# Nanobody mutations against a Corynebacterium pyocin knob domain-containing protein

Target, a pyocin knob domain-containing protein from Corynebacterium (possibly a single domain of it): MGLRKISEPITTLEQGVDLDTITTTGVYHQNYNVNTSLDLNYPVTSAGLLEVHTPENGAMIYQRYTAFKSGNAFYRGRYMGKWYPWRKILTD

Starting nanobody binder, numbered sequentially along the chain: QVQLVESGGGLVQAGGSLRLSCAASGSISRFYVVGWYRQAPGKQRELVAAINRIDTIEYADSVKGRFTLSRDNAKNTVYLQMNSLKPEDTAVYYCNVRDRTSYWGQGTQVTVSS

Backbone model:
Amino acid sequence: MGLRKISEPITTLEQGVDLDTITTTGVYHQNYNVNTSLDLNYPVTSAGLLEVHTPENGAMIYQRYTAFKSGNAFYRGRYMGKWYPWRKILTD
Amino acid sequence: QVQLVESGGGLVQAGGSLRLSCAASGSISRFYVVGWYRQAPGKQRELVAAINRIDTIEYADSVKGRFTLSRDNAKNTVYLQMNSLKPEDTAVYYCNVRDRTSYWGQGTQVTVSS
Repeated sequence: MGLRKISEPITTLEQGVDLDTITTTGVYHQNYNVNTSLDLNYPVTSAGLLEVHTPENGAMIYQRYTAFKSGNAFYRGRYMGKWYPWRKILTD
Repeated sequence: QVQLVESGGGLVQAGGSLRLSCAASGSISRFYVVGWYRQAPGKQRELVAAINRIDTIEYADSVKGRFTLSRDNAKNTVYLQMNSLKPEDTAVYYCNVRDRTSYWGQGTQVTVSS
């Protein structure tokens, strides 16, 4: 039986998880700065919240990352199998 | 195709300083991440310092406060200033740049004597 949730719990990103591999629509969080790394394709080395949206059966993937302490937000997309680089959402 | 030319390695006494340079054959601003890794004998290659296109800089805990990563996009060069060097910093240091593909330099030896 398939269940449709009205709201989903936030999934914890474990140590060693590369954000390039997070391609399923959902909300994910990284609790610890030490688990972030540029080698894991995080935009910053700060704990935060990752939002992923996958319209078109995963042909396009959108990621947004909000750093916990600073509140800075970053975004990127994947199209035709290629990730584009993170960009910072500029605020005052 | 990208070529990376590393320089600045050598033998130095503990407490001393070295500055590593990595000159790229093309624009370094195109790469998503650029930085330095090192590998000591019998150990796995480890991150030393890296910077992405939005200027996030990551340092290994063992080098924080002693090493400084910088880049000069006009010269297509990445620098690693290494101060207060310790014998445990002895390793081959590799320049790395990546987009979809990772490109590595040939390595430059840094040897820190006690």

All structures and binding outcomes here are computed predictions, not measurements.

## Trial 1: N to D at position 52, E to R at position 58

This double variant is predicted to bind far more weakly than the incumbent, the best design so far, which is initially the starting nanobody. Binder N52 and E58, both in CDR2, originally pack against target L38 and hydrogen-bond to the target backbone at P43 and L38, respectively. E58 also engages target S37 and T45. The mutations alter charge at both positions, and no reliable pose emerges.

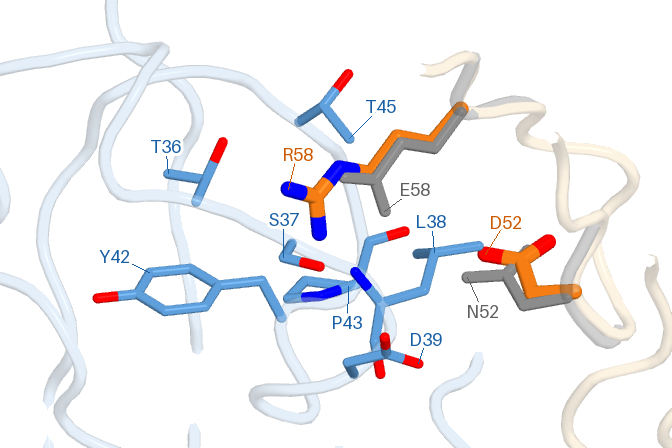
N to D at position 52 and E to R at position 58, overlaid on the earlier pose near target S37, L38 and P43, with old side chains gray, new ones orange and target residues blue. These views use one predicted model apiece and draw its polar contacts as dashes; the description keeps to bonds found in a majority of the models.

## Trial 2: I to T at position 51, E to Y at position 58

Together, these CDR2 mutations appear to impair predicted binding severely. Binder I51 only grazes target L38, whereas replacing E58 removes a carboxylate suited to the target's S37 hydroxyl and L38 backbone. The variant has no dependable pose, and either mutation could be responsible.

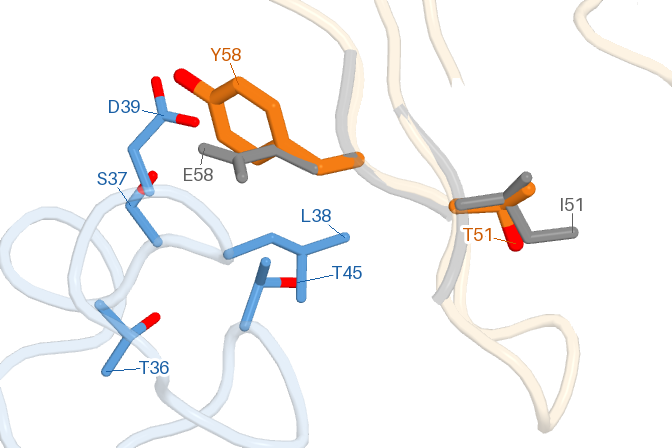
I to T at position 51 and E to Y at position 58, overlaid on the earlier pose near target S37, L38 and T45.

## Trial 3: I to L at position 54

With leucine in place, predicted binding is about the same as for the incumbent, which is retained. Binder I54, in CDR2, rests against target P43, F74, W86 and R87. Leucine is equally large and hydrophobic but branches differently, and it keeps all these neighbors except P43.

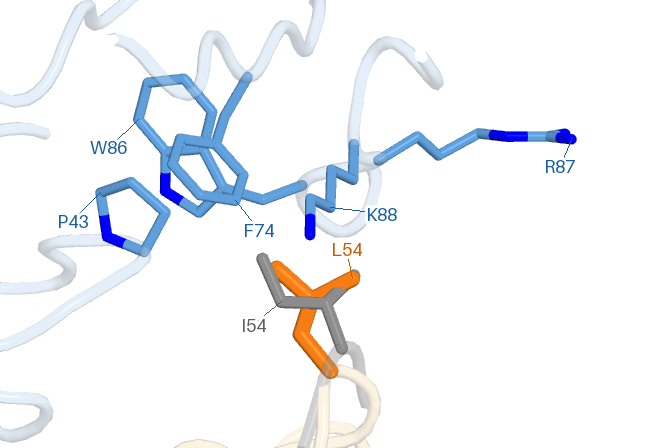
I to L at position 54, beside target P43, F74, W86 and R87.

## Trial 4: Y to F at position 32

The phenylalanine variant is predicted to bind more strongly and becomes the incumbent. Binder Y32, in CDR1, touches target P85 and hydrogen-bonds to the W83 backbone. F32 lacks the hydroxyl but packs along target W83, Y84 and P85, while binder R100 takes up bonding to the W83 backbone. Broader ring packing plausibly explains the gain.

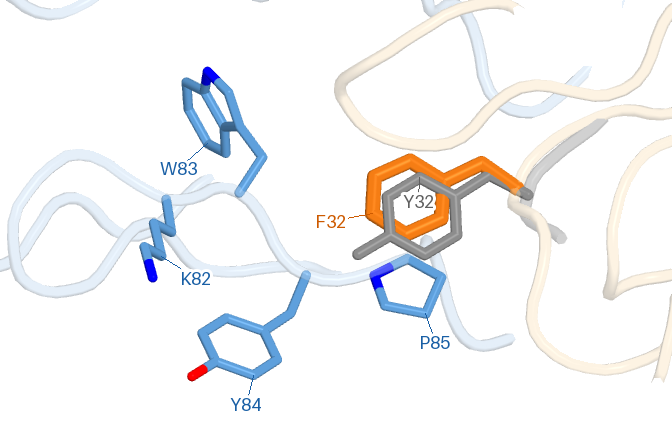
Y to F at position 32, beside target W83, Y84 and P85.

## Trial 5: R to G at position 53, S to R at position 102

This pair appears to improve predicted binding, and both mutations are carried forward. In CDR2, binder G53 gives up the arginine's contact with target P85. In CDR3, where S102 has no lasting contact, R102 forms a salt bridge with target D39. Binder R98 loses its own bridge to D39 and hydrogen-bonds to target N41. The new charge pairing may help, but neither mutation is tested alone.

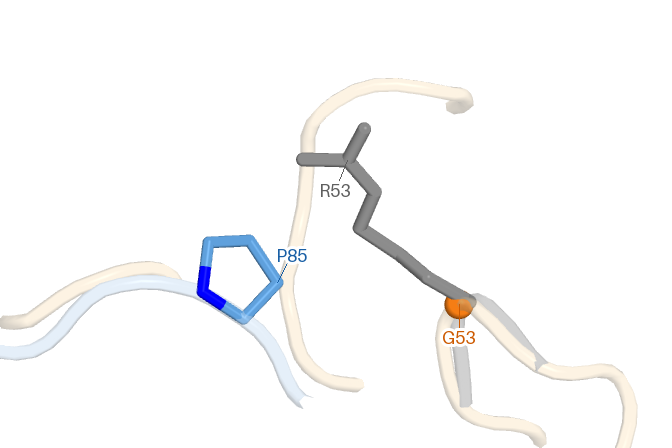
R to G at position 53, beside target P85.

## Trial 6: E to W at position 58

With tryptophan in place, modelled binding is far weaker than for the incumbent. Binder W58 keeps contact with target T45 but loses the glutamate's packing on S37 and L38 and its bond to the L38 backbone. Binder F32 also leaves target Y84 and P85, and framework Y37 stops packing on target D39. The bulky ring seems to unsettle the wider interface.

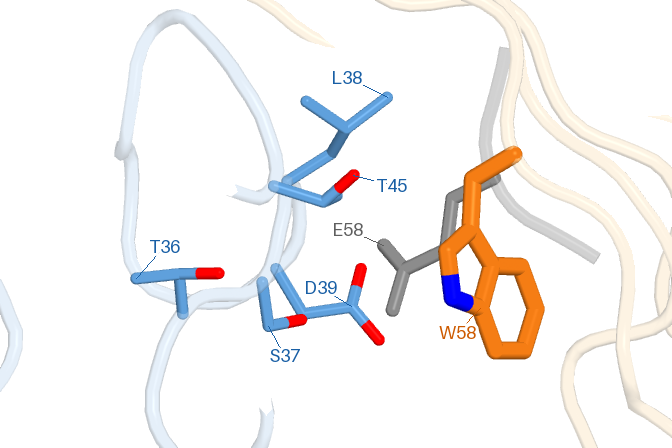
E to W at position 58, beside target S37, L38 and T45.

## Trial 7: F to Y at position 32, T to L at position 56

This variant is expected to bind much less strongly than the incumbent, and its pose is uncertain. Binder T56, in CDR2, packs on target L38 and V44 and hydrogen-bonds to the P43 backbone. Leucine has no polar side-chain group, which may compound the reversal of the earlier gain at position 32.

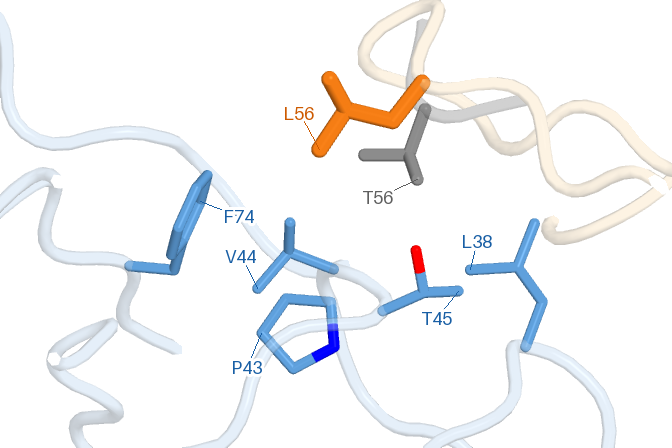
T to L at position 56, beside target L38, P43 and V44.

## Trial 8: I to L at position 54

On the current incumbent, this mutation appears to impair predicted binding. Binder L54 touches target P43, F74, W86 and R87, just as isoleucine does, and binder E58 regains a hydrogen bond to target S37. These contacts do not explain the decline. Comparison with trial 3 suggests that the effect depends on the surrounding sequence.

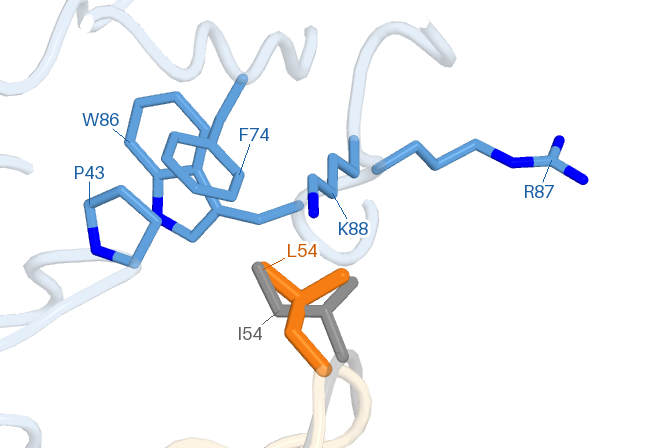
I to L at position 54, among target P43, F74, W86 and R87.

## Trial 9: F to P at position 32, T to M at position 56

With both mutations in place, predicted binding is far weaker than for the incumbent. Binder P32 makes no stable contact with target W83, Y84 or P85, and proline may also distort CDR1. Binder M56 reaches target V44 and T45 but gives up L38 and the P43 backbone bond. Losses at both patches may contribute.

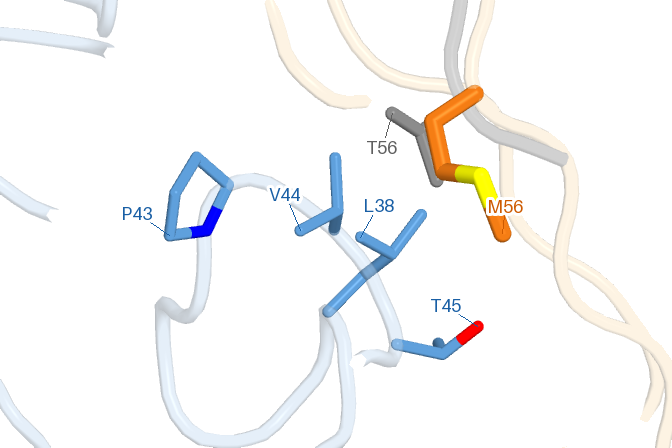
T to M at position 56, beside target L38, P43, V44 and T45.

## Trial 10: F to Y at position 32, R to S at position 102

This double reversion is predicted to bind less strongly than the incumbent. Binder Y32 again bonds to the target W83 backbone in place of binder R100, and its packing shrinks to P85. Binder S102, short and uncharged, cannot maintain the salt bridge with target D39.

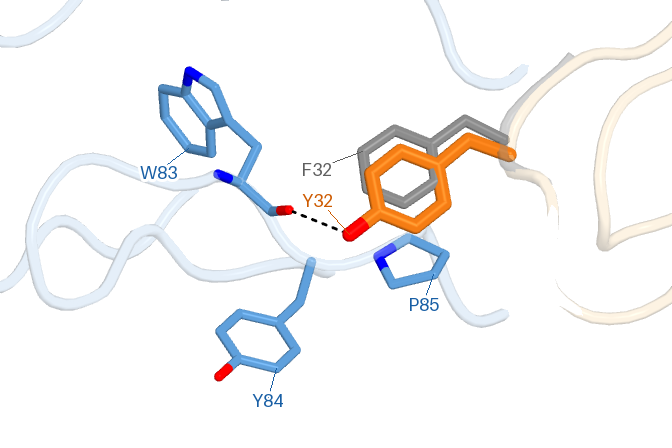
F to Y at position 32, beside target W83, Y84 and P85.

## Trial 11: F to V at position 32, R to K at position 102

These mutations appear to weaken modelled binding. Binder V32 is hydrophobic but small, and touches only target P85. Binder K102 keeps the positive charge yet makes no persistent contact. This suggests that arginine's reach and forked guanidinium group suit target D39, although the valine could also account for the decline.

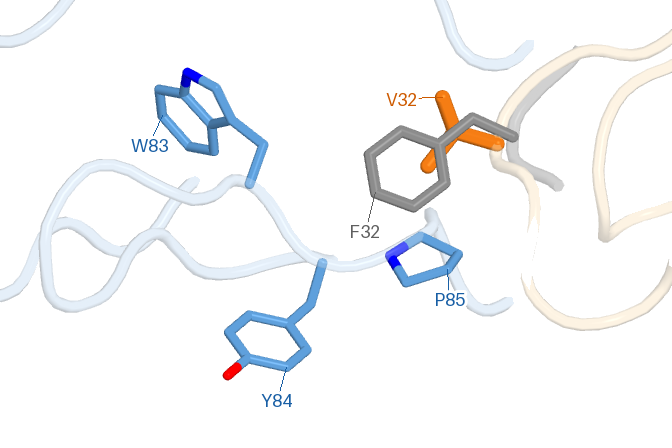
F to V at position 32, beside target W83, Y84 and P85.

## Trial 12: F to D at position 32, R to N at position 98

With this pair in place, binding is predicted to fall far below that of the incumbent. Binder D32 offers a charge where the target's W83 to P85 stretch seems to favor a ring, and it loses contact. In CDR3, the shorter N98 only brushes target N41, forfeiting the arginine's hydrogen bonds to N41 and the L38 backbone.

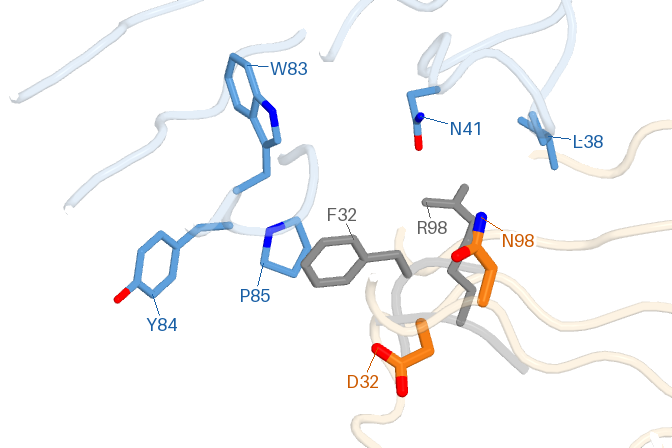
F to D at position 32 and R to N at position 98, near target L38, N41, W83, Y84 and P85.

## Trial 13: V to Y at position 33, E to Y at position 58

The double tyrosine variant is expected to bind less strongly than the incumbent. In CDR1, binder Y33 extends the valine's contact with target L38 to D39. Binder Y58 still touches L38 but loses S37, T45 and the backbone bond. Binder R98 also leaves the L38 backbone, pairing with target D20 close to the like-charged R76. The added packing apparently does not offset this rearrangement.

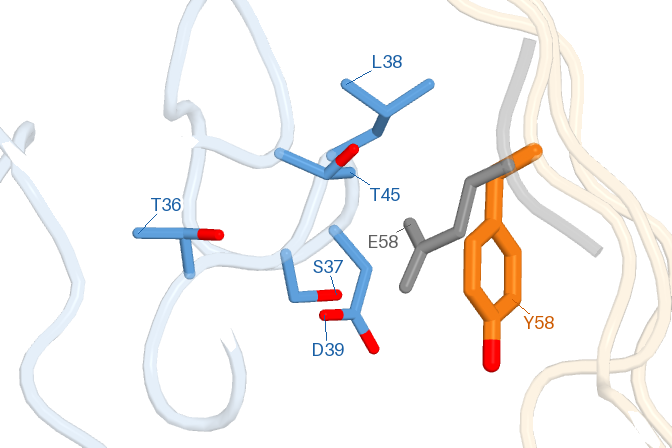
E to Y at position 58, near target S37, L38 and T45.

## Trial 14: F to Y at position 32, I to L at position 54

The combination appears to impair predicted binding. Binder Y32 again trades packing on target W83 and Y84 for a backbone hydrogen bond, while binder L54 keeps the isoleucine's neighbors. The result agrees with trials 4 and 8, which separately favor phenylalanine and isoleucine.

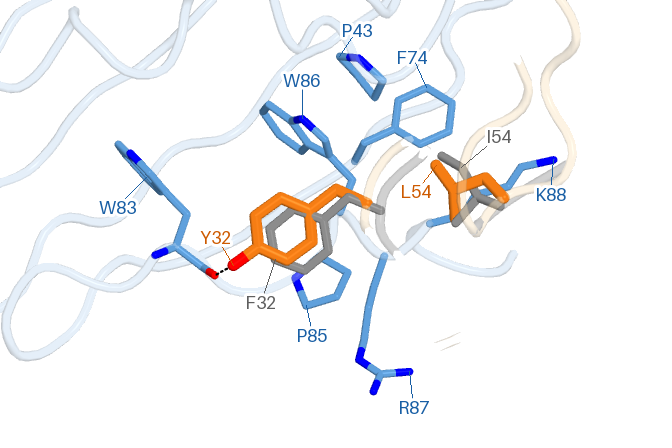
F to Y at position 32 and I to L at position 54, near target P43, F74, W83, P85 and W86.

## Trial 15: N to Q at position 52

With glutamine in place, predicted binding is far weaker than for the incumbent, and no reliable pose is found. Glutamine keeps the amide and adds only a methylene. Binder N52 therefore seems to have just the length needed to lie against target L38 while bonding to the P43 backbone.

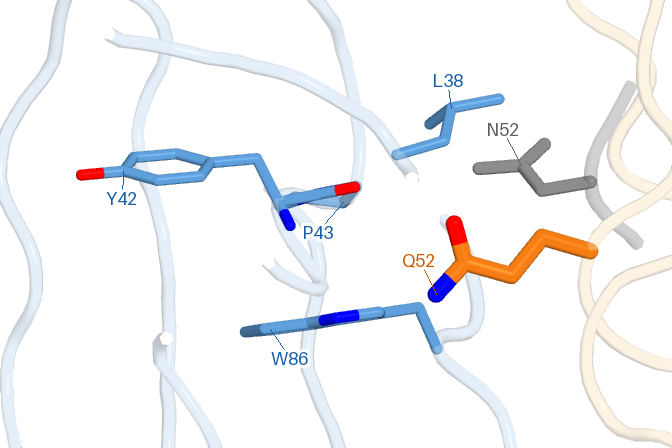
N to Q at position 52, beside target L38 and P43.

## Trial 16: T to W at position 56, R to G at position 100

This variant is predicted to bind more strongly and replaces the incumbent. Binder W56 gives up target L38 and the P43 backbone but packs on V44 and T45 and hydrogen-bonds to T45. In CDR3, G100 loses the arginine's bond to the target W83 backbone, but also removes a positive charge beside target K82. Binder R102 adds a bond to the target D39 backbone, and E58 recovers its bond to S37. Ring packing or reduced repulsion could underlie the gain, and this trial cannot separate them.

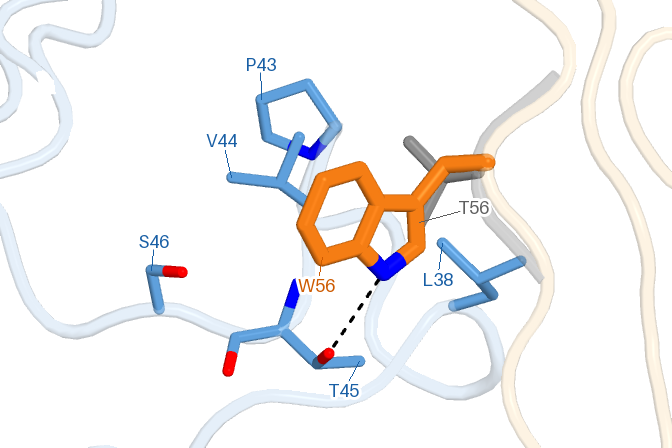
T to W at position 56, beside target L38, P43, V44 and T45.

## Trial 17: F to M at position 32, N to V at position 52

These mutations appear to impair predicted binding severely, leaving no credible pose. Binder M32 replaces the ring lying along target W83 to P85 with a flexible chain. Binder V52 lacks an amide to bond with the target P43 backbone. Either loss could matter.

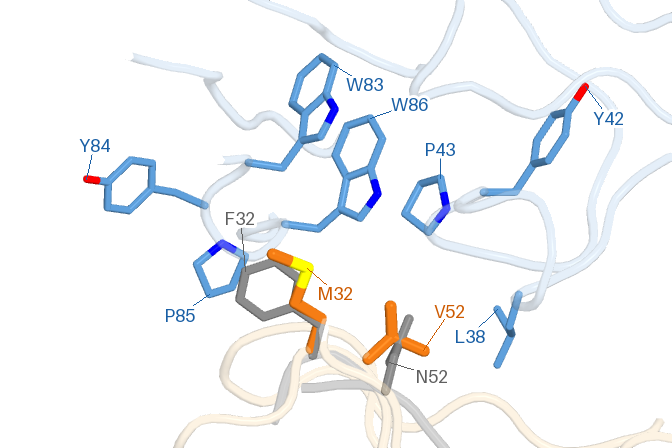
F to M at position 32 and N to V at position 52, near target L38, P43, W83, Y84 and P85.

## Trial 18: N to V at position 52, R to N at position 102

With both in place, modelled binding is far weaker than for the incumbent, and the pose is unresolved. Binder V52 again removes the amide facing target P43, while N102 cannot form a salt bridge with target D39. Every tested replacement of N52 accompanies a large predicted loss, although only glutamine is tested alone.

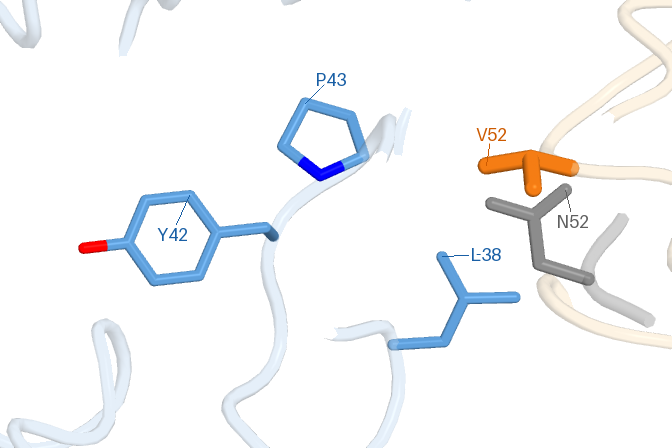
N to V at position 52, beside target L38, Y42 and P43.

## Trial 19: I to L at position 51, R to L at position 102

This variant is expected to bind much less strongly than the incumbent and yields no trustworthy pose. Binder L102 can reproduce neither the salt bridge nor the backbone bond with target D39. Binder I51 hardly contacts the target, but changing it might disturb CDR2, so the cause remains open.

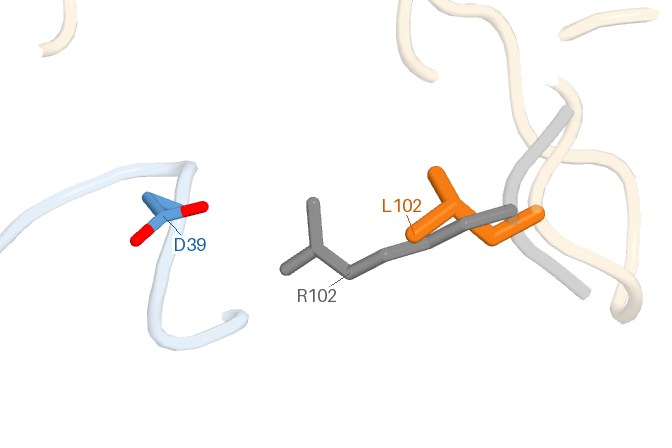
R to L at position 102, overlaid on the earlier pose beside target D39.

## The best design and what the target favors

The best design comes from trial 16. It carries Y to F at position 32, R to G at 53, T to W at 56, R to G at 100 and S to R at 102. It is predicted to bind far more strongly than the starting nanobody, with a confidently modelled interface.

Final sequence: QVQLVESGGGLVQAGGSLRLSCAASGSISRFFVVGWYRQAPGKQRELVAAINGIDWIEYADSVKGRFTLSRDNAKNTVYLQMNSLKPEDTAVYYCNVRDGTRYWGQGTQVTVSS

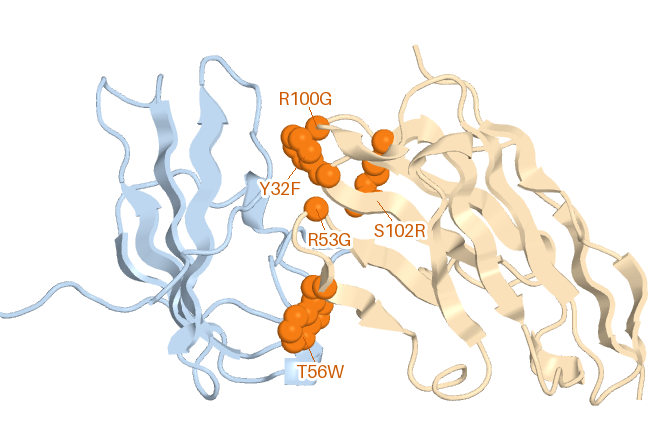
The final complex, with the target pale blue, the binder pale orange and side chains that differ from the start as orange spheres.

The predictions favor precise polar contacts to the target's S37 to T45 loop. Binder N52 supplies a short amide for the P43 backbone, and E58 a carboxylate for S37 and the L38 backbone. Binder R98 also bonds to that backbone, while R102 and framework Y37 engage target D39.

Around these contacts, the predictions favor hydrophobic packing: phenylalanine at binder position 32 along target W83 to P85, isoleucine at 54 against P43, F74 and R87, and tryptophan at 56 over V44 and T45. Support for W56, R102 and the glycines at 53 and 100 comes only from paired mutations.

The clearest changes to avoid are lengthening binder N52, placing a bulky ring at 58 and restoring the hydroxyl at 32. Paired trials also argue against nonaromatic residues at 32 and against replacing the arginines at 98 and 102.